Client: The target is a carboxymuconolactone decarboxylase-like domain-containing protein from Microbulbifer.

Target sequence: MMSSIPLVECPDSDEGVRVFAEIQDELGGIPSIFRVYAHHEGLLEANWEKFKAVMLHGCLSAQLKEAIGLAVSADNHCDYGIYHHSTSLQMLGVDTAEIMRIRTDPKHVHFSEKEHALFDLARNANSAPDDHRQHLIAEARKLGARDDELLEALGVMELVLGFNHLAEVLSLVPTRTPHQK

Starting minibinder: SLSKEELEELLEEVKTLREPYGEADQDIFIDLLVNELGEDGKGYQQLASFAKHDAKDPEKYLDEDGELDFDGLSIDDRLDLVEEFINYLIEQQ

Predicted complex (target, then binder):
């Protein structure tokens, strides 16, 4: 099955080549979402810079941020996002049992109380009514979350929702390792 | 290499995967299990070797050429093979 827009293999511009090289270096491969963005150099650059700021750098652990991405993608029924965040967690060294726990029993994931509150906030804020959103923010603050931590967790949710929507509109499929015959 | 306790935890996760997930989720988590069970990224190679040489009923898993076509198996047969492999690894402890 192929995406609605062809995946760029090799960008035509020096800047696109530079961005792909950086993505390859940081992620060990170039996800399909960035191959799609490469049809539009400005969107490629902007989304790669946002991805770095939100997912690769910042104040929250990579494990927490990928867990947020997994939960958000699962809630949106986005198979592309589910696969991306599950494999990213595995590459970070999170075992399969913990990855499944994020999906099926998140209260027992090995996070601190603050991390659980940030996870709950970022997972639920998109769909929660206003009073529940305020409750989730208040709980995270009560447990010591700073404003930059709150914004980073919500930034993960925002970034992943955007990627989920684009992936669904364009029918991006998860890339899986071919099985040996 | 996984400890016996870690292998037993993965065995419990196989039971969880037999419950109603969407099929795409089952595929993803089966891939994660096989990758975690193998050493040095060779999970599917090791699983194929197990299916050929050590599985109780290799005809259940192997094609007419004696090769493992894992993607050609039903979800239940994939889980059965992974479960047998985990038990084999536990016995090697």
């Amino acid at each position: 099955m192929m995406s609605s827009i062809p995946l760029v293999e090799c960008p035509d511009s020096d800047e696109g080549v530079r961005v792909f090289a950086e993505i390859q270096d940081e992620l060990g491969g170039i996800p399909s979402i960035f191959r799609v963005y490469a049809h539009h150099e400005g969107l490629l650059e902007a989304n790669w810079e946002k991805f770095k700021a939100v997912m690769l750098h910042g104040c929250l652990s990579a494990q927490l941020k990928e867990a947020i991405g997994l939960a958000v993608s699962a809630d949106n029924h986005c198979d592309y996002g589910i696969y991306h965040h599950s494999t990213s967690l595995q590459m970070l060294g999170v075992d399969t049992a913990e990855i499944m726990r994020i999906r099926t029993d998140p209260k027992h994931v090995h996070f601190s109380e603050k991390e659980h509150a940030l996870f709950d906030l970022a997972r639920n804020a998109n769909s929660a009514p206003d009073d529940h959103r305020q409750h989730l923010i208040a709980e995270a603050r009560k447990l010591g979350a700073r404003d930059d931590e709150l914004l980073e967790a919500l930034g993960v949710m925002e970034l992943v929702l955007g990627f989920n929507h684009l992936a669904e509109v364009l029918s991006l499929v998860p890339t899986r390792t071919p099985h040996q015959k | 290499s996984l400890s016996k306790e870690e292998l037993e935890e993965l065995l419990e996760e196989v039971k969880t995967l037999r419950e109603p997930y969407g099929e795409a989720d089952q595929d993803i988590f089966i891939d994660l299990l096989v990758n975690e069970l193998g050493e040095d990224g060779k999970g599917y190679q090791q699983l194929a070797s197990f299916a050929k040489h050590d599985a109780k009923d290799p005809e259940k898993y192997l094609d007419e050429d004696g090769e493992l076509d894992f993607d050609g198996l039903s979800i239940d047969d994939r889980l059965d093979l992974v479960e047998e492999f985990i038990n084999y690894l536990i016995e090697q402890q």

Consultant: All the structures and binding outcomes here are computed predictions, with no measurements behind them.

Client: What do I28L and F29L do in the binder's second helix?

Consultant: The design ranks about level with the start, which stays in place. L28 keeps target Y83 but trades I82 for S86. F29 lies against target I99, M100 and R103, whereas the smaller leucine reaches only M100. The binder's first helix also loses contacts, perhaps offset by gains such as a hydrogen bond from binder N35 to target Q90.

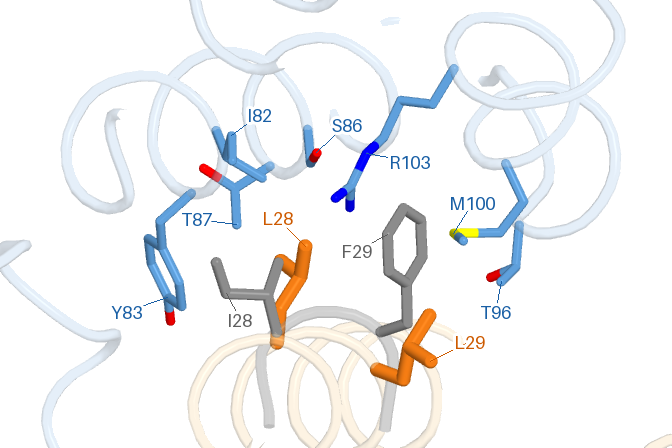
I28L and F29L, with old side chains in gray, new ones in orange, and target residues including Y83 and M100 in blue. Each close-up shows one of several predicted models, with close polar atoms joined by dashes; the text counts only contacts that most of the models share.

Client: What about D27Y in the same helix?

Consultant: Predicted binding is essentially unchanged, so it is not kept. Neither aspartate nor tyrosine makes a lasting contact with the target.

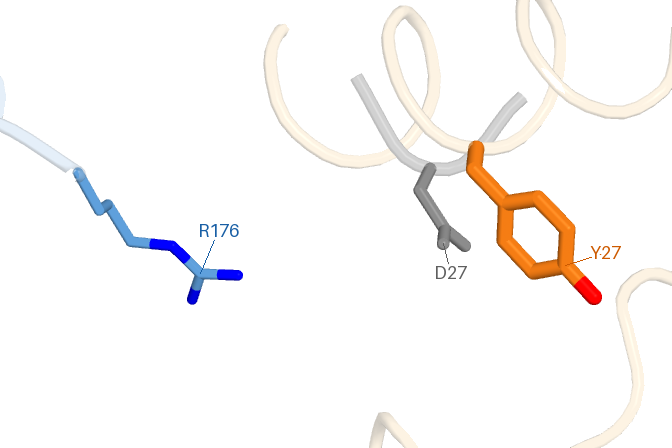
D27Y, shown with target R176.

Client: And E9M in the first helix, with A24S in the second?

Consultant: They rank about the same as the start and are set aside. Methionine gives up E9's packing against target A97 and its salt bridge to R101. It also removes a negative charge near target D95, which may compensate. Binder residue 24 only grazes target D79, as either alanine or serine.

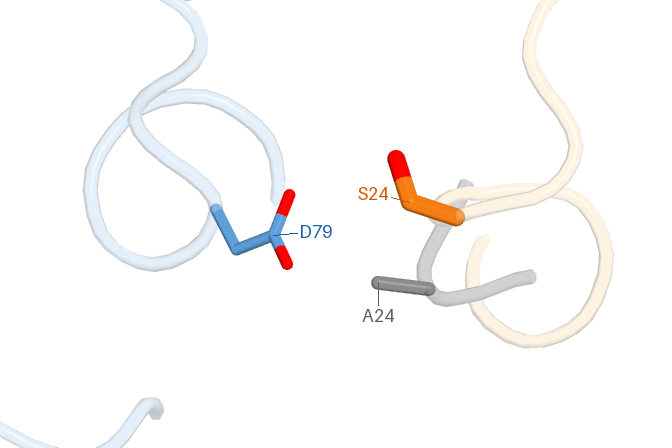
A24S, shown with target D79.

Client: How does D27E fare alongside Q45S in the third helix?

Consultant: The design is expected to bind about as well, and neither replacement is retained. E27 still has no regular partner. Serine loses Q45's contact with target Q180, which suggests that contact matters little.

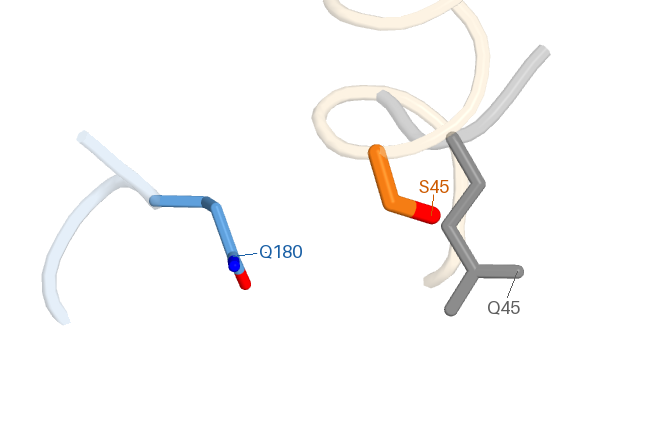
Q45S, shown with target Q180.

Client: Suppose E9Q is paired with the loop replacement F70Q?

Consultant: The complex is predicted to be about as stable, so the start stands. Q9 loses the salt bridge to target R101 and merely brushes A97, while Q70 loses the phenylalanine's packing against target H179. Both interactions appear dispensable here.

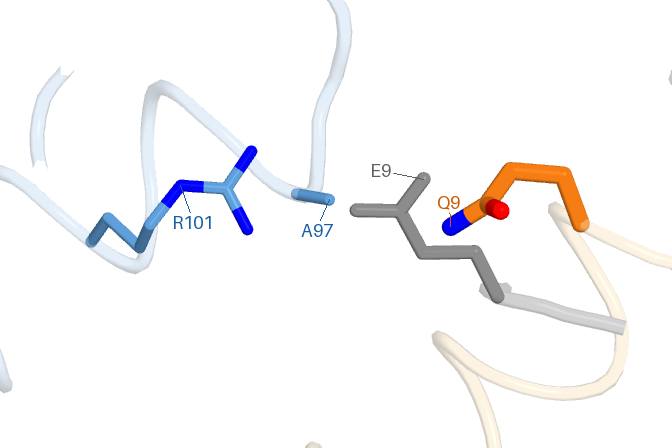
E9Q, shown with target A97 and R101.

Client: What happens with D31Q and Y44N, in the second and third helices?

Consultant: They are predicted to weaken binding and are dropped. Both original residues meet H179 in a target loop, D31 through a hydrogen bond and Y44 through packing. Disturbing both may be too costly, but the variant cannot be placed reliably on the target, so its contacts are unknown.

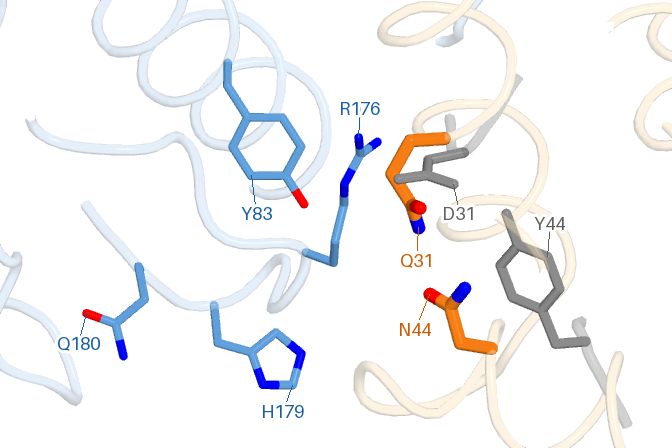
D31Q and Y44N, shown with target Y83, R176, H179 and Q180.

Client: And E9I with I28M?

Consultant: That design ranks lower and is not kept. Binder I28 normally rests against I82 and Y83 on a target helix, where flexible methionine might fit less well than branched isoleucine or leucine. Other replacements of E9 are tolerated, which casts suspicion on I28M. Still, the binding arrangement is uncertain, and E9I could contribute.

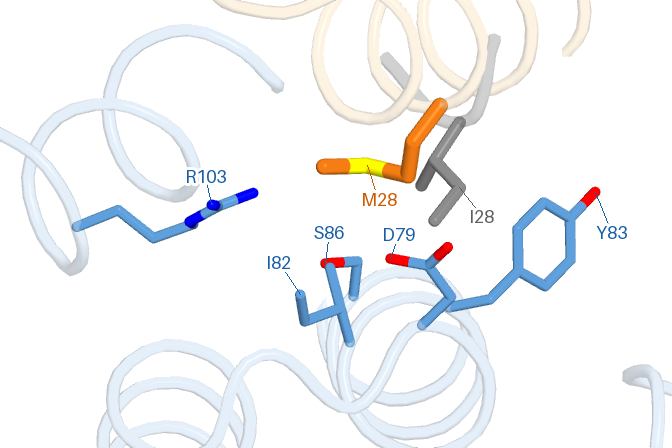
I28M, shown with target residues including I82 and Y83.

Client: What does D31P do alone?

Consultant: It leaves the ranking much the same and is not adopted. Proline loses the hydrogen bond to target H179, so that bond seems unnecessary. This hints that Y44N is the costlier half of its pairing with D31Q, without proving it.

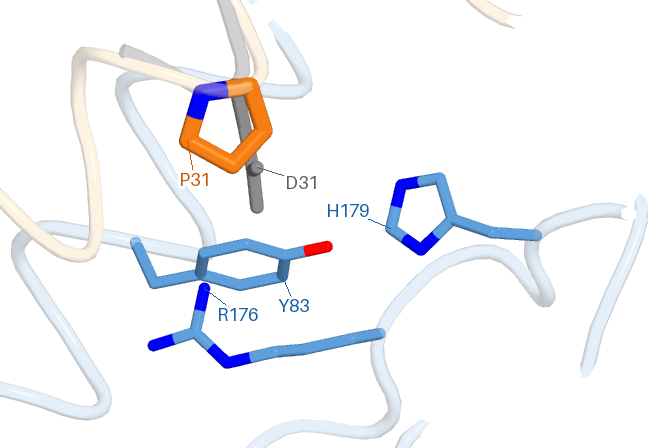
D31P, shown with target Y83, R176 and H179.

Client: How about its neighbor, L32F?

Consultant: This is predicted to destabilize the complex, so leucine stays. Binder L32 nestles among target S86, T87, Q90 and I99, with backbone hydrogen bonds to Q90 and T96. The phenylalanine variant has no dependable bound arrangement, plausibly because its rigid ring is too bulky for that space.

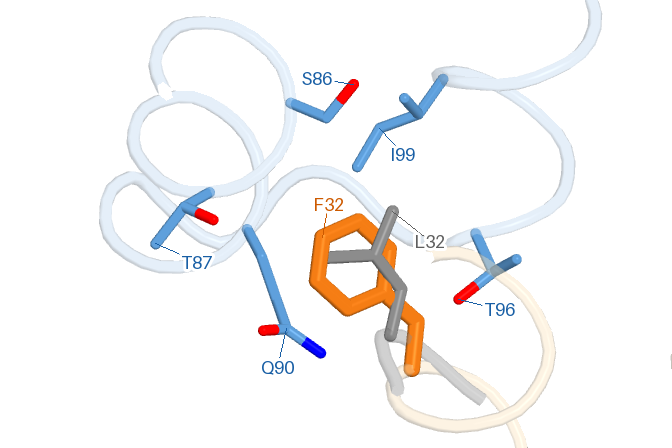
L32F, shown with target S86, T87, Q90, T96 and I99.

Client: What about E67W and D71L in the binder's loop?

Consultant: Expected binding hardly moves, and the start remains the best design so far. Tryptophan reaches target K181, where E67 has no settled contact. L71 still touches target H179 but loses the aspartate's hydrogen bond, while binder N35 gains one to target Q90. These changes may cancel out.

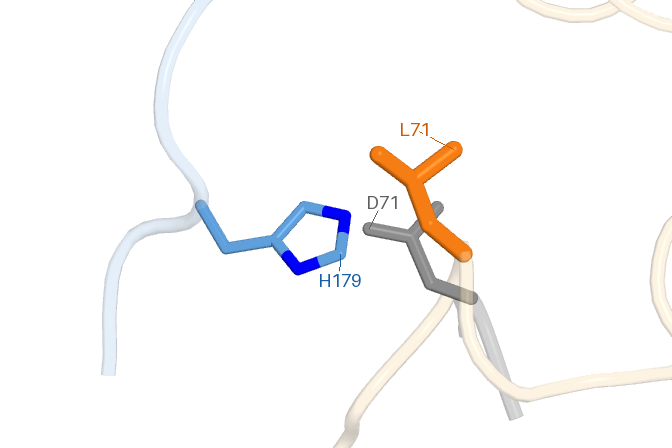
D71L, shown with target H179.

Client: And E13V in the first helix?

Consultant: It is predicted to strengthen binding greatly, giving the best design so far. Valine keeps the glutamate's contacts with target A97 and M100 and adds T96, which binder F29 now touches too. This face of the target helix is largely nonpolar, so a compact hydrophobic side chain probably suits it better than a charge that must shed water to pack.

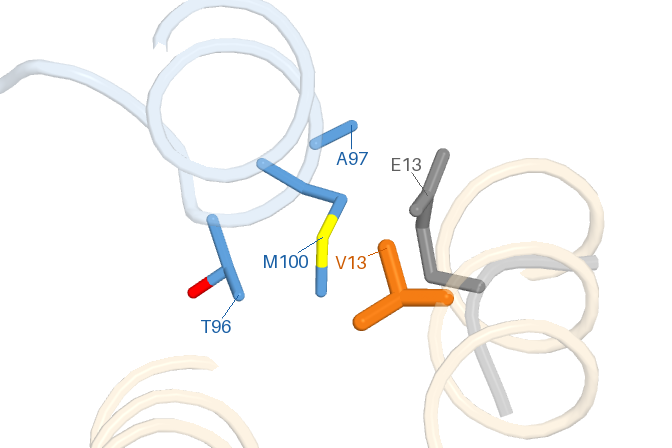
E13V, shown with target T96, A97 and M100.

Client: With V13 in place, what do L17F and D31S do?

Consultant: The design is expected to be a much weaker binder, and both are discarded. F17, in the first helix, meets target M100 as leucine does, but binder V13 loses target T96 and M100. Binder residue 31 has only glancing contacts before and after. The larger ring may push V13 away, though the pair leaves that unproven.

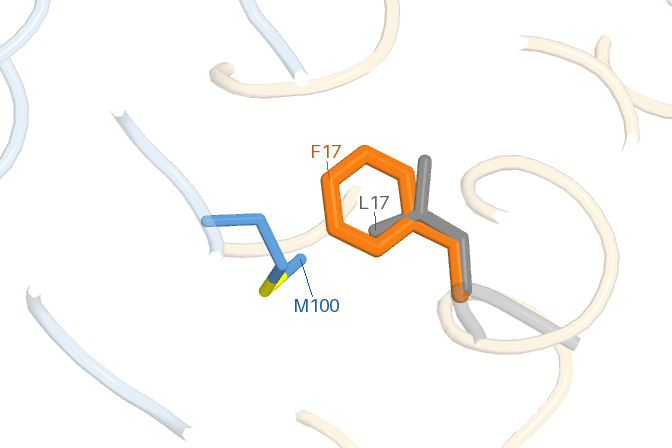
L17F, shown with target M100.

Client: What does D27Q change?

Consultant: The ranking holds about steady, so D27 stays. Glutamine settles against target R176, which aspartate only skims, and binder D31 gains a salt bridge to that arginine. Meanwhile binder F29 loses target T96, possibly balancing the gains.

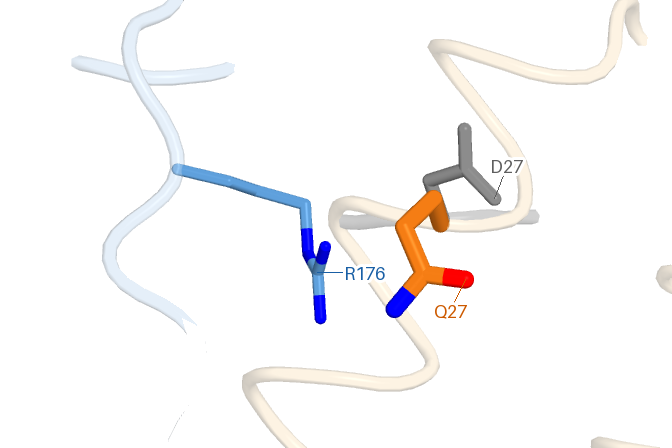
D27Q, shown with target R176.

Client: How about L17A, with Y21F in the loop after the first helix?

Consultant: Together they are predicted to stabilize the complex, and both carry forward. Alanine nearly lets go of target M100, while F21 keeps the tyrosine's contact with target T104 and adds M100. Without its hydroxyl, the ring may sit more readily against methionine. Binder D27 and D31 also gain salt bridges to target R176, and neither replacement can be credited alone.

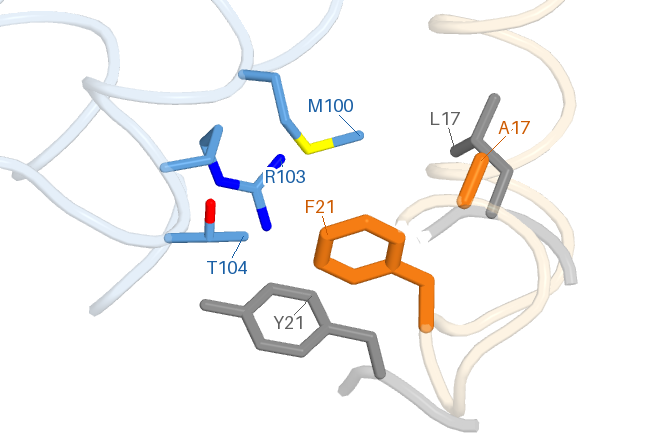
L17A and Y21F, shown with target M100, R103 and T104.

Client: What follows from T16F in the first helix and E36N in the second?

Consultant: That design ranks far lower and is dropped. Binder E36 lies against target D95, despite their like charges, and hydrogen bonds to both the side chain and backbone of target T96. The shorter asparagine retains only the side-chain bond. F16 adds target T104 to its M100 contact, but binder F21, F29 and L33 lose target M100, R103 and T96, respectively. Crowding, the lost bond or both could outweigh the packing gained elsewhere.

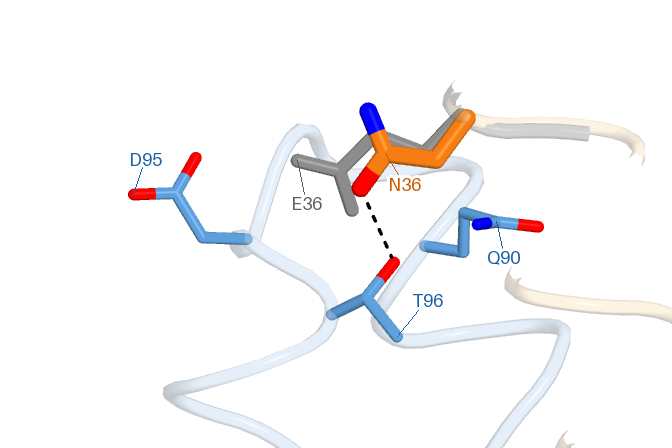
E36N, shown with target Q90, D95 and T96.

Client: And A17L combined with F21L?

Consultant: Predicted binding is comparable, so A17 and F21 remain. L17 regains its packing against target M100, and L21 covers target M100 and T104 as phenylalanine does. Apparently position 21 needs no aromatic ring, at least with leucine at 17.

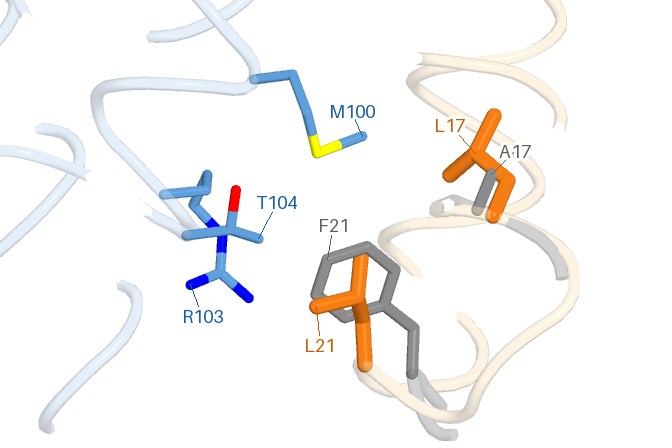
A17L and F21L, shown with target M100, R103 and T104.

Client: What about P20Q in the first helix and D25E in the second?

Consultant: This design is expected to be a stronger binder, and both replacements are kept. Unlike proline, Q20 rests against target T104, as binder T16 now does. E25 preserves the salt bridge to target R103 and also reaches I82, probably through its extra methylene. Binder D31 loses its salt bridge to target R176. Either replacement, or both, could account for the gain.

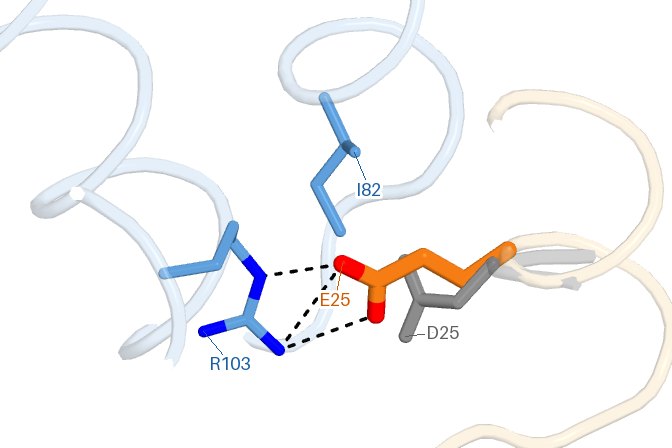
D25E, shown with target I82 and R103.

Client: Which design comes out best overall?

Consultant: The one carrying E13V, L17A, P20Q, Y21F and D25E. It ranks far higher than the start, and its interface is predicted with confidence.

Its sequence: SLSKEELEELLEVVKTAREQFGEAEQDIFIDLLVNELGEDGKGYQQLASFAKHDAKDPEKYLDEDGELDFDGLSIDDRLDLVEEFINYLIEQQ

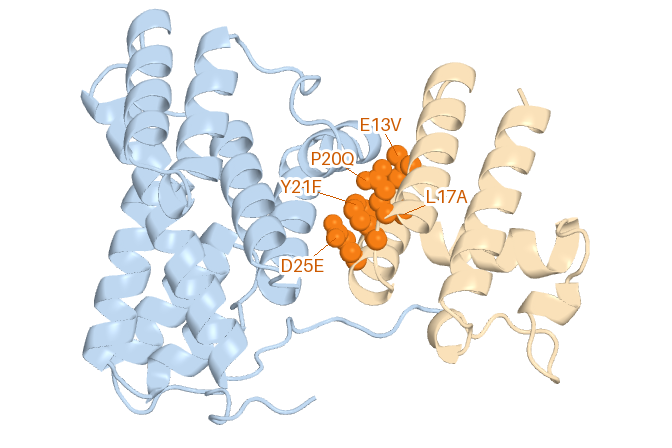
The whole final complex, with the target in pale blue, the binder in pale orange, and side chains that differ from the start as orange spheres.

Client: So what does this target want from a binder?

Consultant: The predictions favor closely fitting nonpolar side chains along the target helix from T96 to T104. The clearest case is a compact valine at binder position 13. It is joined by phenylalanine at 29, leucine at 32 and a hydrophobic residue at 21, while a branched one at 28 covers target Y83.

Around that core, they favor binder glutamates at 25, pairing with target R103, and at 36, hydrogen bonding to target T96. Binder Q20 meets target T104, and binder Y44 holds target H179. The support for these comes from paired replacements, so it is less certain.

Binder positions 9, 27, 31, 45, 70 and 71 each tolerate some change with little benefit. The predictions argue against a glutamate at 13 and a bulky ring at 32. More tentatively, they disfavor rings at 16 or 17, methionine at 28, and shortening 36 or 44 to asparagine.